Researcher: The target is bacterial D,D-heptose 1,7-bisphosphate phosphatase, with this sequence: MKTKALFLDRDGVINVEKNYVHRIVDFEFQPHVFEVLREFQAAQYKLIIITNQAGIAKGYYTEEQFHTLNNWMLERFAEARVLINRVYFCPYHLDGIPPYRQDSMFRKPNPGMILAARDAFSLDLGSSLLVGDQESDIQAGRNAGVKTNLLLATDPIKQRETAATSVIQNLSELVKWI

The starting minibinder is: MSYYDFDDDSEDPAAIDEIFKLLAKIYRPYRKEGGDFNEVLEAFFDDNEDADQEELVANLRDYLAEVKEKQRQ

Folding the sequences together gives this model.
């Protein structure tokens, strides 16, 4: 029996991108996120968030602040009958401050977070999906062996020069890929 | 195996609702402390891998009581 996952970026996919979102007051859920994730949960996908958190590396906010927001987000998901199976984050960046200044296999486009999830959940990446709003998300999925990598781009002109399997304009389109 | 199969027709819908209600309450205390809740939640489900719905509800209730006791200072 092979377990499949939906991998999601956080910023720009789950929540509206506002650059370095780290406070609850700034976190705004994207349209359709709750019902789409319930559909994937109903289809027995693991729901896994993978997020670069360069703001931690740069000292704009702390890991404690990240976890506070993350726990609030998970509470909102639980209230909506969605269990997020795991959240992976990368607090490292080459332009960061110690101890966060480093090149990490966890930082997308490197596949480290996806491979950690694969091992933790015994995932079949060839049956799994990834959705991100940046090309680095698409490349992380490809580098890990995820077969279906979807780019969320609300501006069709941004569709050029992507390695994504397909481009979608809103999250509700994800259900076609179940 | 997953922690819970929410689409299994043999599952009790009332128990499913209670599980999510309890999870939301558990998340709330950790939000205040800013801890890494994913590790805590994962350890809980690992310890309860074979629990049926009734056992899981009971164990979540016990865990929530422990969390609330630690918050009384």
């Amino acid at each position: 029996m092979k377990t499949k996952a939906l991998f999601l970026d956080r910023d720009g996919v789950i929540n509206v991108e506002k650059n370095y979102v780290h406070r609850i007051v700034d976190f705004e859920f994207q349209p359709h996120v709750f019902e789409v994730l319930r559909e994937f949960q109903a289809a027995q996908y693991k729901l896994i968030i993978i997020t670069n958190q360069a703001g931690i590396a740069k000292g704009y906010y702390t890991e404690e602040q990240f976890h506070t927001l993350n726990n609030w987000m998970l509470e909102r998901f639980a209230e909506a009958r969605v269990l997020i199976n795991r959240v992976y984050f990368c607090p490292y960046h080459l332009d960061g401050i110690p101890p966060y200044r480093q090149d990490s296999m966890f930082r997308k486009p490197n596949p480290g977070m996806i491979l950690a999830a694969r091992d933790a959940f015994s995932l079949d990446l060839g049956s799994s999906l990834l959705v991100g709003d940046q090309e680095s998300d698409i490349q992380a999925g490809r580098n890990a062996g995820v077969k279906t990598n979807l780019l969320l781009a609300t501006d069709p002109i941004k569709q050029r020069e992507t390695a994504a399997t397909s481009v979608i304009q809103n999250l509700s389109e994800l259900v076609k890929w179940i | 195996m997953s922690y819970y199969d929410f689409d299994d027709d043999s599952e009790d819908p009332a128990a499913i609702d209670e599980i999510f209600k309890l999870l939301a309450k558990i998340y709330r205390p950790y939000r205040k402390e800013g801890g890494d809740f994913n590790e805590v939640l994962e350890a809980f489900f690992d310890d309860n891998e074979d629990a049926d719905q009734e056992e899981l509800v009971a164990n979540l209730r016990d865990y929530l009581a422990e969390v609330k006791e630690k918050q009384r200072q």

Modeller: All structures and outcomes here are computed rather than measured, so real binding may differ.

Researcher: The first step changes the binder's Asp7 to Leu in helix 1 and Gln53 to Leu in helix 4. What do the old residues touch?

Modeller: That is unknown, because the starting design has no reliable placement. The variant ranks higher and becomes the baseline. Leu7 rests against the target's Gln41, while Leu53 makes no consistent contact. A nonpolar side chain at 7 may help seat helix 1, though the edits aren't tested separately.

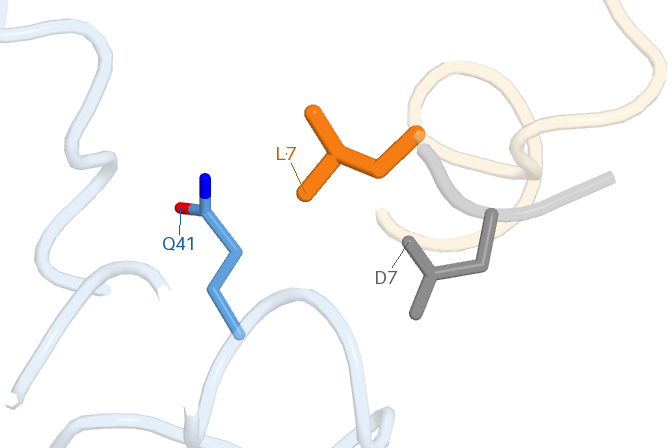
Binder edit Asp7 to Leu beside the target's Gln41, with the old side chain gray, the new one orange and target residues blue. Here and below, any dashes link polar atoms that lie close in one sampled model; the description keeps to bonds found in a majority of the models.

Researcher: What about Tyr3 to Thr, Asp17 to Tyr and Asp36 to Gly?

Modeller: Tyr3 lies against the target's Leu83 and Asn85 and hydrogen-bonds to the Ile84 backbone. Asp17 grazes Arg81, and Asp36 touches His67. This ranks far lower, with no dependable pose. Threonine is probably too short to replace the tyrosine, but the other edits could also be responsible.

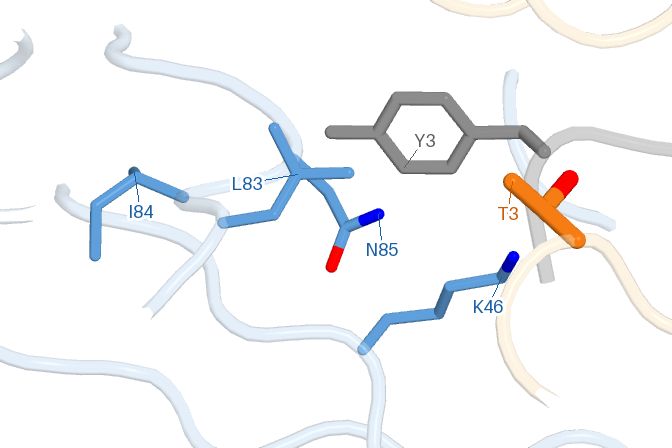
Tyr3 to Thr, with the target's Lys46, Leu83, Ile84 and Asn85.

Researcher: And Tyr4 to Lys, Asn38 to Gln and Lys70 to Arg?

Modeller: Tyr4 contacts the target's Lys46, Asn85 and Phe121. Asn38, in helix 3, only brushes Leu74, Ile84, Arg86 and Val87, and Lys70 has no regular partner. The design ranks far higher, so all three edits carry forward.

Gln38 sits against Leu74 and Arg86 and hydrogen-bonds to the backbones of Ile84 and Val87, plausibly because its extra carbon brings the amide within reach. Lys4 still touches Phe121 and makes backbone hydrogen bonds with Lys46 and Ala120, while Arg70 finds no partner. The binder's Asp5 and Asp36 also gain salt bridges to Lys46 and Arg86, respectively.

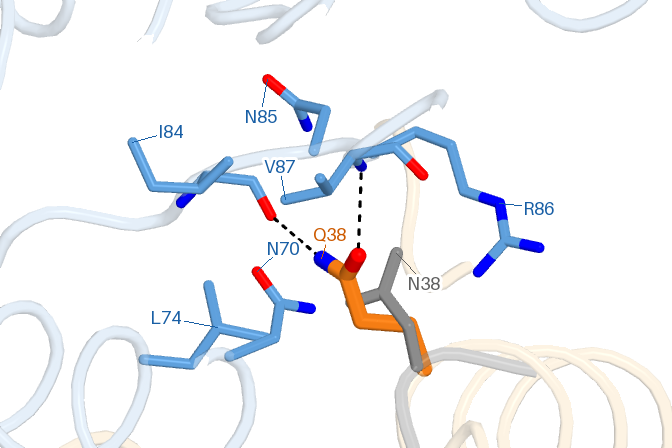
Asn38 to Gln, with the target's Leu74, Ile84, Arg86 and Val87.

Researcher: How do Asp8 to Glu, Tyr27 to Glu and Glu39 to Gln fare?

Modeller: Tyr27, in helix 2, covers the target's Leu74 and Glu75. Asp8 skims Gln44 and Lys46, and Glu39 skims Arg86. The variant falls far below the baseline and cannot be placed reliably. Trading a ring for a negative charge beside Glu75 is a likely cause.

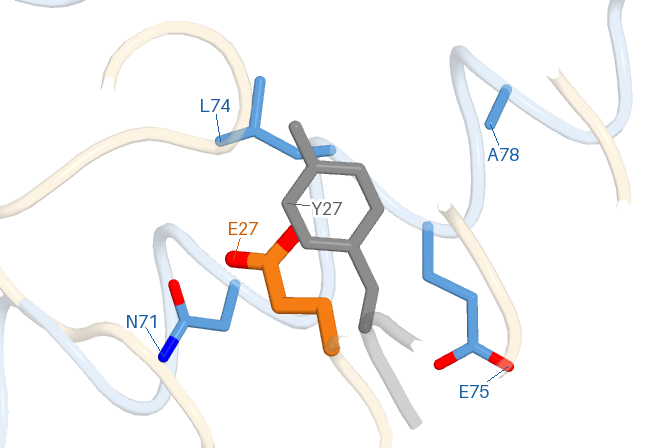
Tyr27 to Glu, with the target's Asn71, Leu74, Glu75 and Ala78.

Researcher: Suppose Phe20 to Met comes with Tyr27 to Val?

Modeller: Phe20, also in helix 2, nestles against the target's Ala78, Arg81, Val82 and Leu83, while Tyr27 has Leu74 and Glu75. The pair ranks much lower, and the pose becomes uncertain. Both replacements are hydrophobic, which suggests that ring size or shape matters in at least one position.

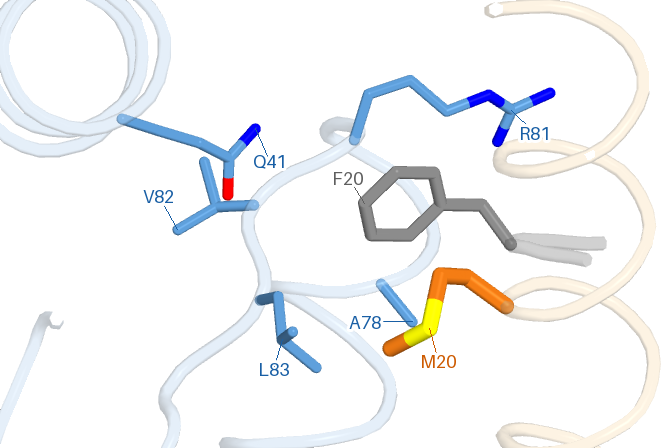
Phe20 to Met, with the target's Ala78, Arg81, Val82 and Leu83.

Researcher: Next come Asp8 to Gln, Leu23 to Val and Glu33 to Lys.

Modeller: All three make only glancing contact: Asp8 with the target's Gln44 and Lys46, Leu23 with Ala78 and Leu83, and Glu33 with Glu64. The result ranks far lower, without a settled pose. Such light contacts don't explain the drop.

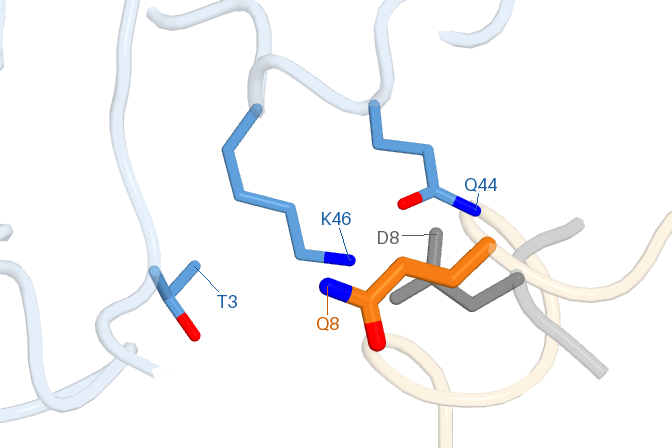
Asp8 to Gln, with the target's Thr3, Gln44 and Lys46.

Researcher: What happens with Phe20 to Leu, Arg28 to Lys and Asp36 to Thr?

Modeller: Phe20 fills the patch around the target's Leu83, Arg28 forms a salt bridge with Glu75 while lying near Arg76, and Asp36 pairs with Arg86. This step lands far lower, with no trustworthy placement. Lysine keeps its charge, so the missing ring or the missing acid at 36 seems more suspect.

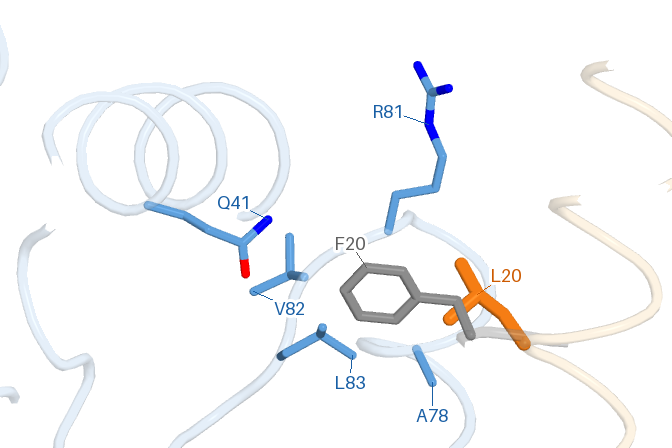
Phe20 to Leu, with the target's Ala78, Arg81, Val82 and Leu83.

Researcher: And Ala24 to Arg with Glu39 to Tyr?

Modeller: Ala24, in helix 2, just reaches the target's Glu75, Ala78 and Glu79, and Glu39 lightly touches Arg86. The design ranks far lower and loses its defined pose. Arginine would complement those glutamates in charge, but there may be too little room for it.

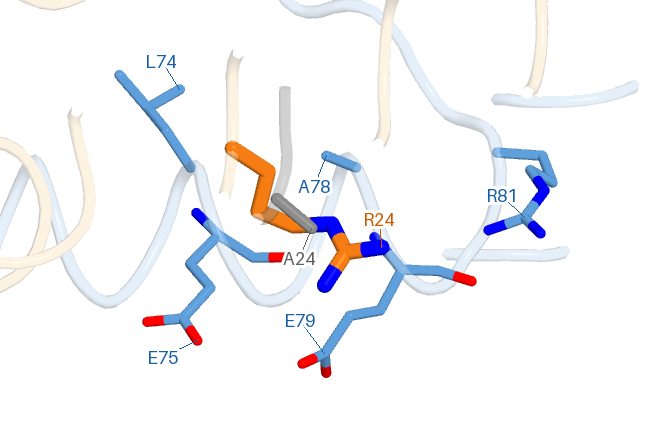
Ala24 to Arg, with the target's Glu75, Ala78 and Glu79.

Researcher: How about Tyr3 to Gln, Ala24 to Pro and Asp36 to Phe?

Modeller: Tyr3 holds the target's Leu83 to Asn85 loop, Ala24 sits near Ala78, and Asp36 meets His67 and Arg86. The ranking is far lower, with no clear pose. Each edit could hurt: one removes a ring, one puts proline inside a helix, and one gives up a salt bridge.

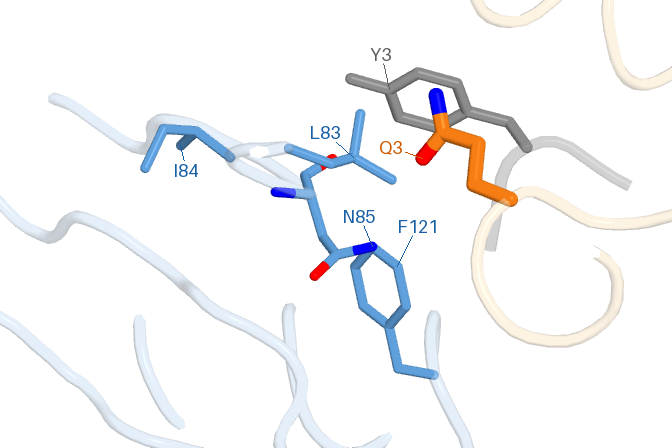
Tyr3 to Gln, with the target's Leu83, Ile84, Asn85 and Phe121.

Researcher: What if Asp8 to Asn accompanies Tyr27 to Val?

Modeller: Asp8 is at the fringe, by the target's Gln44 and Lys46, whereas Tyr27 leans on Leu74 and Glu75. This ranks well below the baseline, with no firm placement. Valine probably cannot span the surface that tyrosine covers, although the lost charge at 8 may contribute.

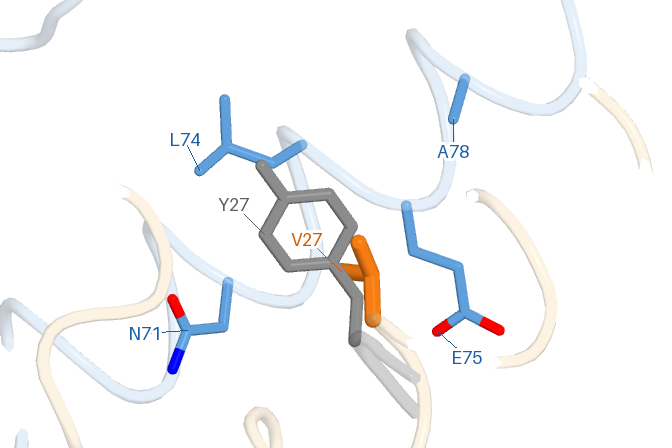
Tyr27 to Val, with the target's Asn71, Leu74, Glu75 and Ala78.

Researcher: Take Tyr3 to Thr, Arg28 to Asp and Glu39 to Val.

Modeller: Tyr3 contacts the target's loop around Ile84, Arg28 pairs with Glu75, and Glu39 grazes Arg86. Together the edits rank far lower and leave the pose unresolved. Asp28 would be expected to repel Glu75, on top of any cost from shortening residue 3.

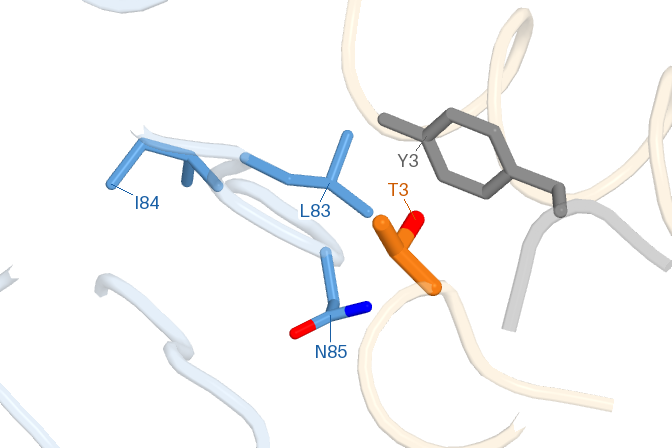
Tyr3 to Thr, with the target's Leu83, Ile84 and Asn85.

Researcher: Where do Ala24 to Phe, Asp36 to Glu and Glu39 to Val leave the design?

Modeller: Ala24 faces the target's helix around Ala78, Asp36 bridges to Arg86, and Glu39 lies at that arginine's edge. The variant ranks much lower, with no credible pose. Phenylalanine may crowd the helix, and glutamate, despite its matching charge, may be too long for position 36.

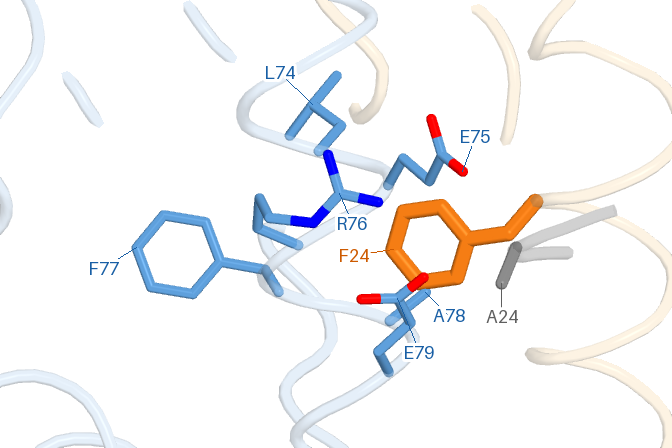
Ala24 to Phe, with the target's Glu75, Ala78 and Glu79.

Researcher: And Phe20 to Ile with Gly34 to Asn?

Modeller: Phe20 occupies its site between the target's Ala78 and Leu83. Gly34, in a loop, passes lightly over Glu63, Glu64, His67, Thr68 and Asn71. The ranking drops a long way, and no pose is convincing. Like methionine and leucine, isoleucine may be a poor substitute for a flat ring, though the loop could also need glycine's flexibility.

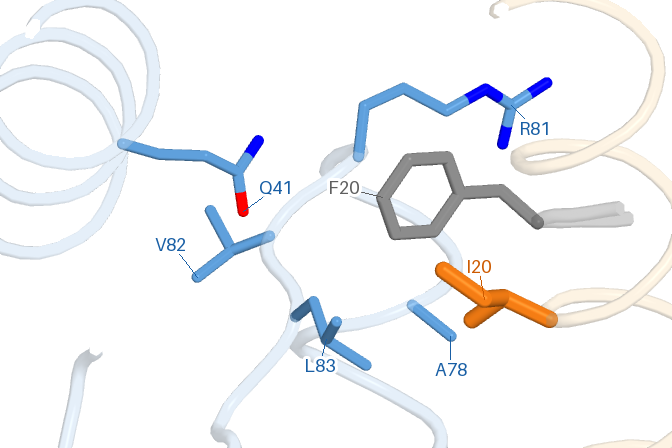
Phe20 to Ile, with the target's Ala78, Arg81, Val82 and Leu83.

Researcher: What about Arg31 to Ile, Gly35 to Val and Phe37 to Ser?

Modeller: Arg31, late in helix 2, rests on the target's Asn71 and Trp72 and makes a backbone hydrogen bond with Thr68. It pairs with Glu75 but is also close to the positive Arg76. Gly35 has a backbone hydrogen bond with Asn71, which Phe37 hardly reaches. This ranks far higher and becomes the baseline.

Ile31 keeps the packing and the backbone bond while shedding both charge interactions, and Val35 keeps its bond too. Ser37 adds a hydrogen bond to Asn71, and Gln38 gains one to Arg86. Less repulsion and a small polar partner for Asn71 could both help, but no edit can be credited alone.

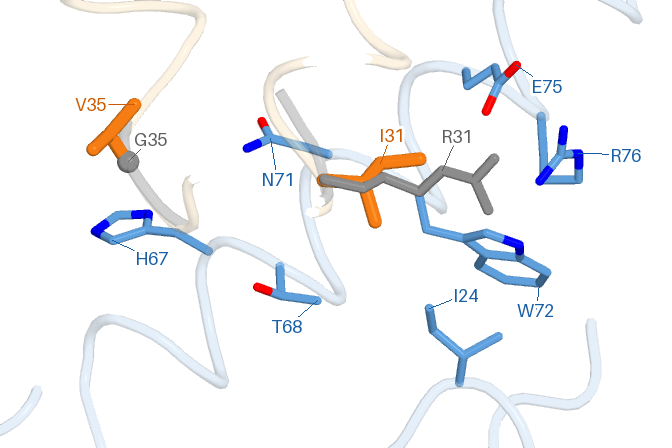
Arg31 to Ile and Gly35 to Val, with the target's Thr68, Asn71, Trp72, Glu75 and Arg76.

Researcher: How do Glu33 to Met and Lys68 to Arg compare?

Modeller: Glu33 only brushes the target's Glu64, and Lys68, in helix 4, has no lasting contact. The pair ranks far lower. Neither new residue engages the target steadily, yet the binder shifts. Phe6 leaves Leu83, Asp36 loses its bridge to Arg86, and Lys21 moves away from Arg81. The first two losses may account for the drop, but the contacts don't explain the shift.

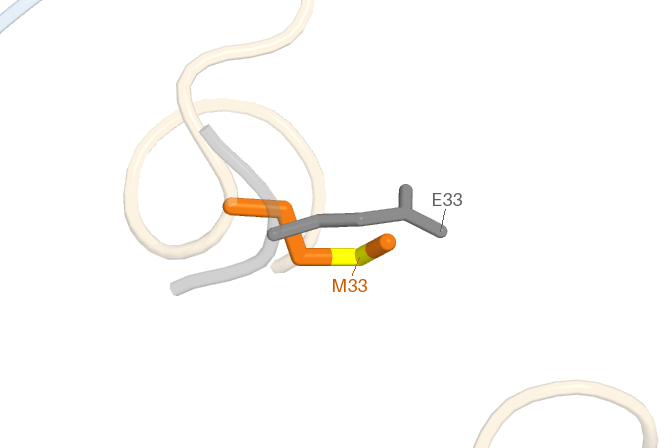
Glu33 to Met, with no target residue near enough to be drawn.

Researcher: And Asp17 to Pro, Tyr27 to Leu and Val35 to Ile?

Modeller: In this baseline, Asp17 forms a salt bridge with the target's Arg81, Tyr27 spans Leu74, Glu75 and Ala78, and Val35 bonds to Asn71 through backbone. The variant ranks far lower and has no reliable pose. Proline removes a charge partner and may disturb helix 2, while leucine lacks the tyrosine's broad face.

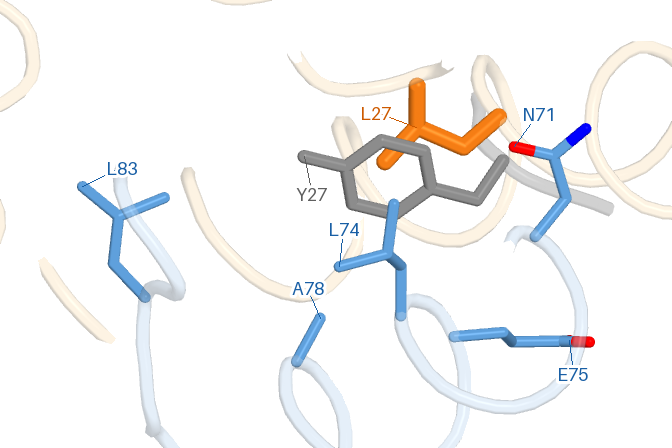
Tyr27 to Leu, with the target's Leu74, Glu75 and Ala78.

Researcher: Which design is best overall?

Modeller: The one carrying Leu7, Leu53, Lys4, Gln38, Arg70, Ile31, Val35 and Ser37. It ranks far higher than the start, and its interface is predicted with confidence.

Its sequence is: MSYKDFLDDSEDPAAIDEIFKLLAKIYRPYIKEGVDSQEVLEAFFDDNEDADLEELVANLRDYLAEVKERQRQ

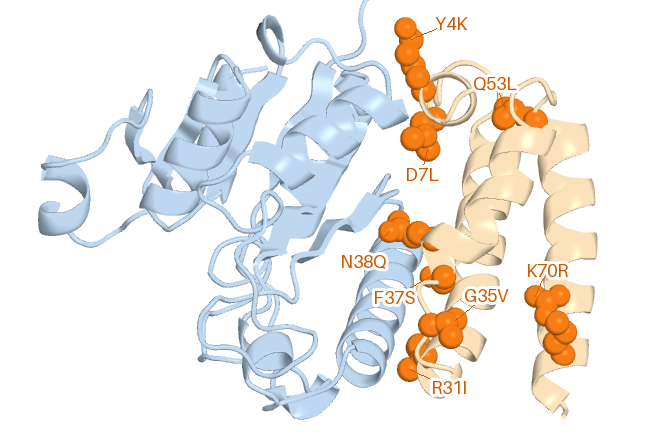
The final complex, with the target pale blue, the binder pale orange and side chains that differ from the start as orange spheres.

Researcher: So what does this target want from a binder?

Modeller: The predictions favor nonpolar cover for the target's Leu83, from the binder's Tyr3, Phe6, Leu7 and Phe20, and an aromatic ring at 27 over Leu74, Glu75 and Ala78. Hydrophobic Ile31 suits Trp72, small polar Ser37 suits Asn71, and Gln38 has the length to reach the backbones of Ile84 and Val87. Three salt bridges complete the interface, joining the binder's Asp17, Arg28 and Asp36 to the target's Arg81, Glu75 and Arg86, respectively.

They disfavor removing the rings at 3, 20 or 27, replacing the small Ala24, and disturbing those charge pairs. Even edits at the fringe can unsettle the modelled pose. Since every step combines edits, these preferences remain inferences.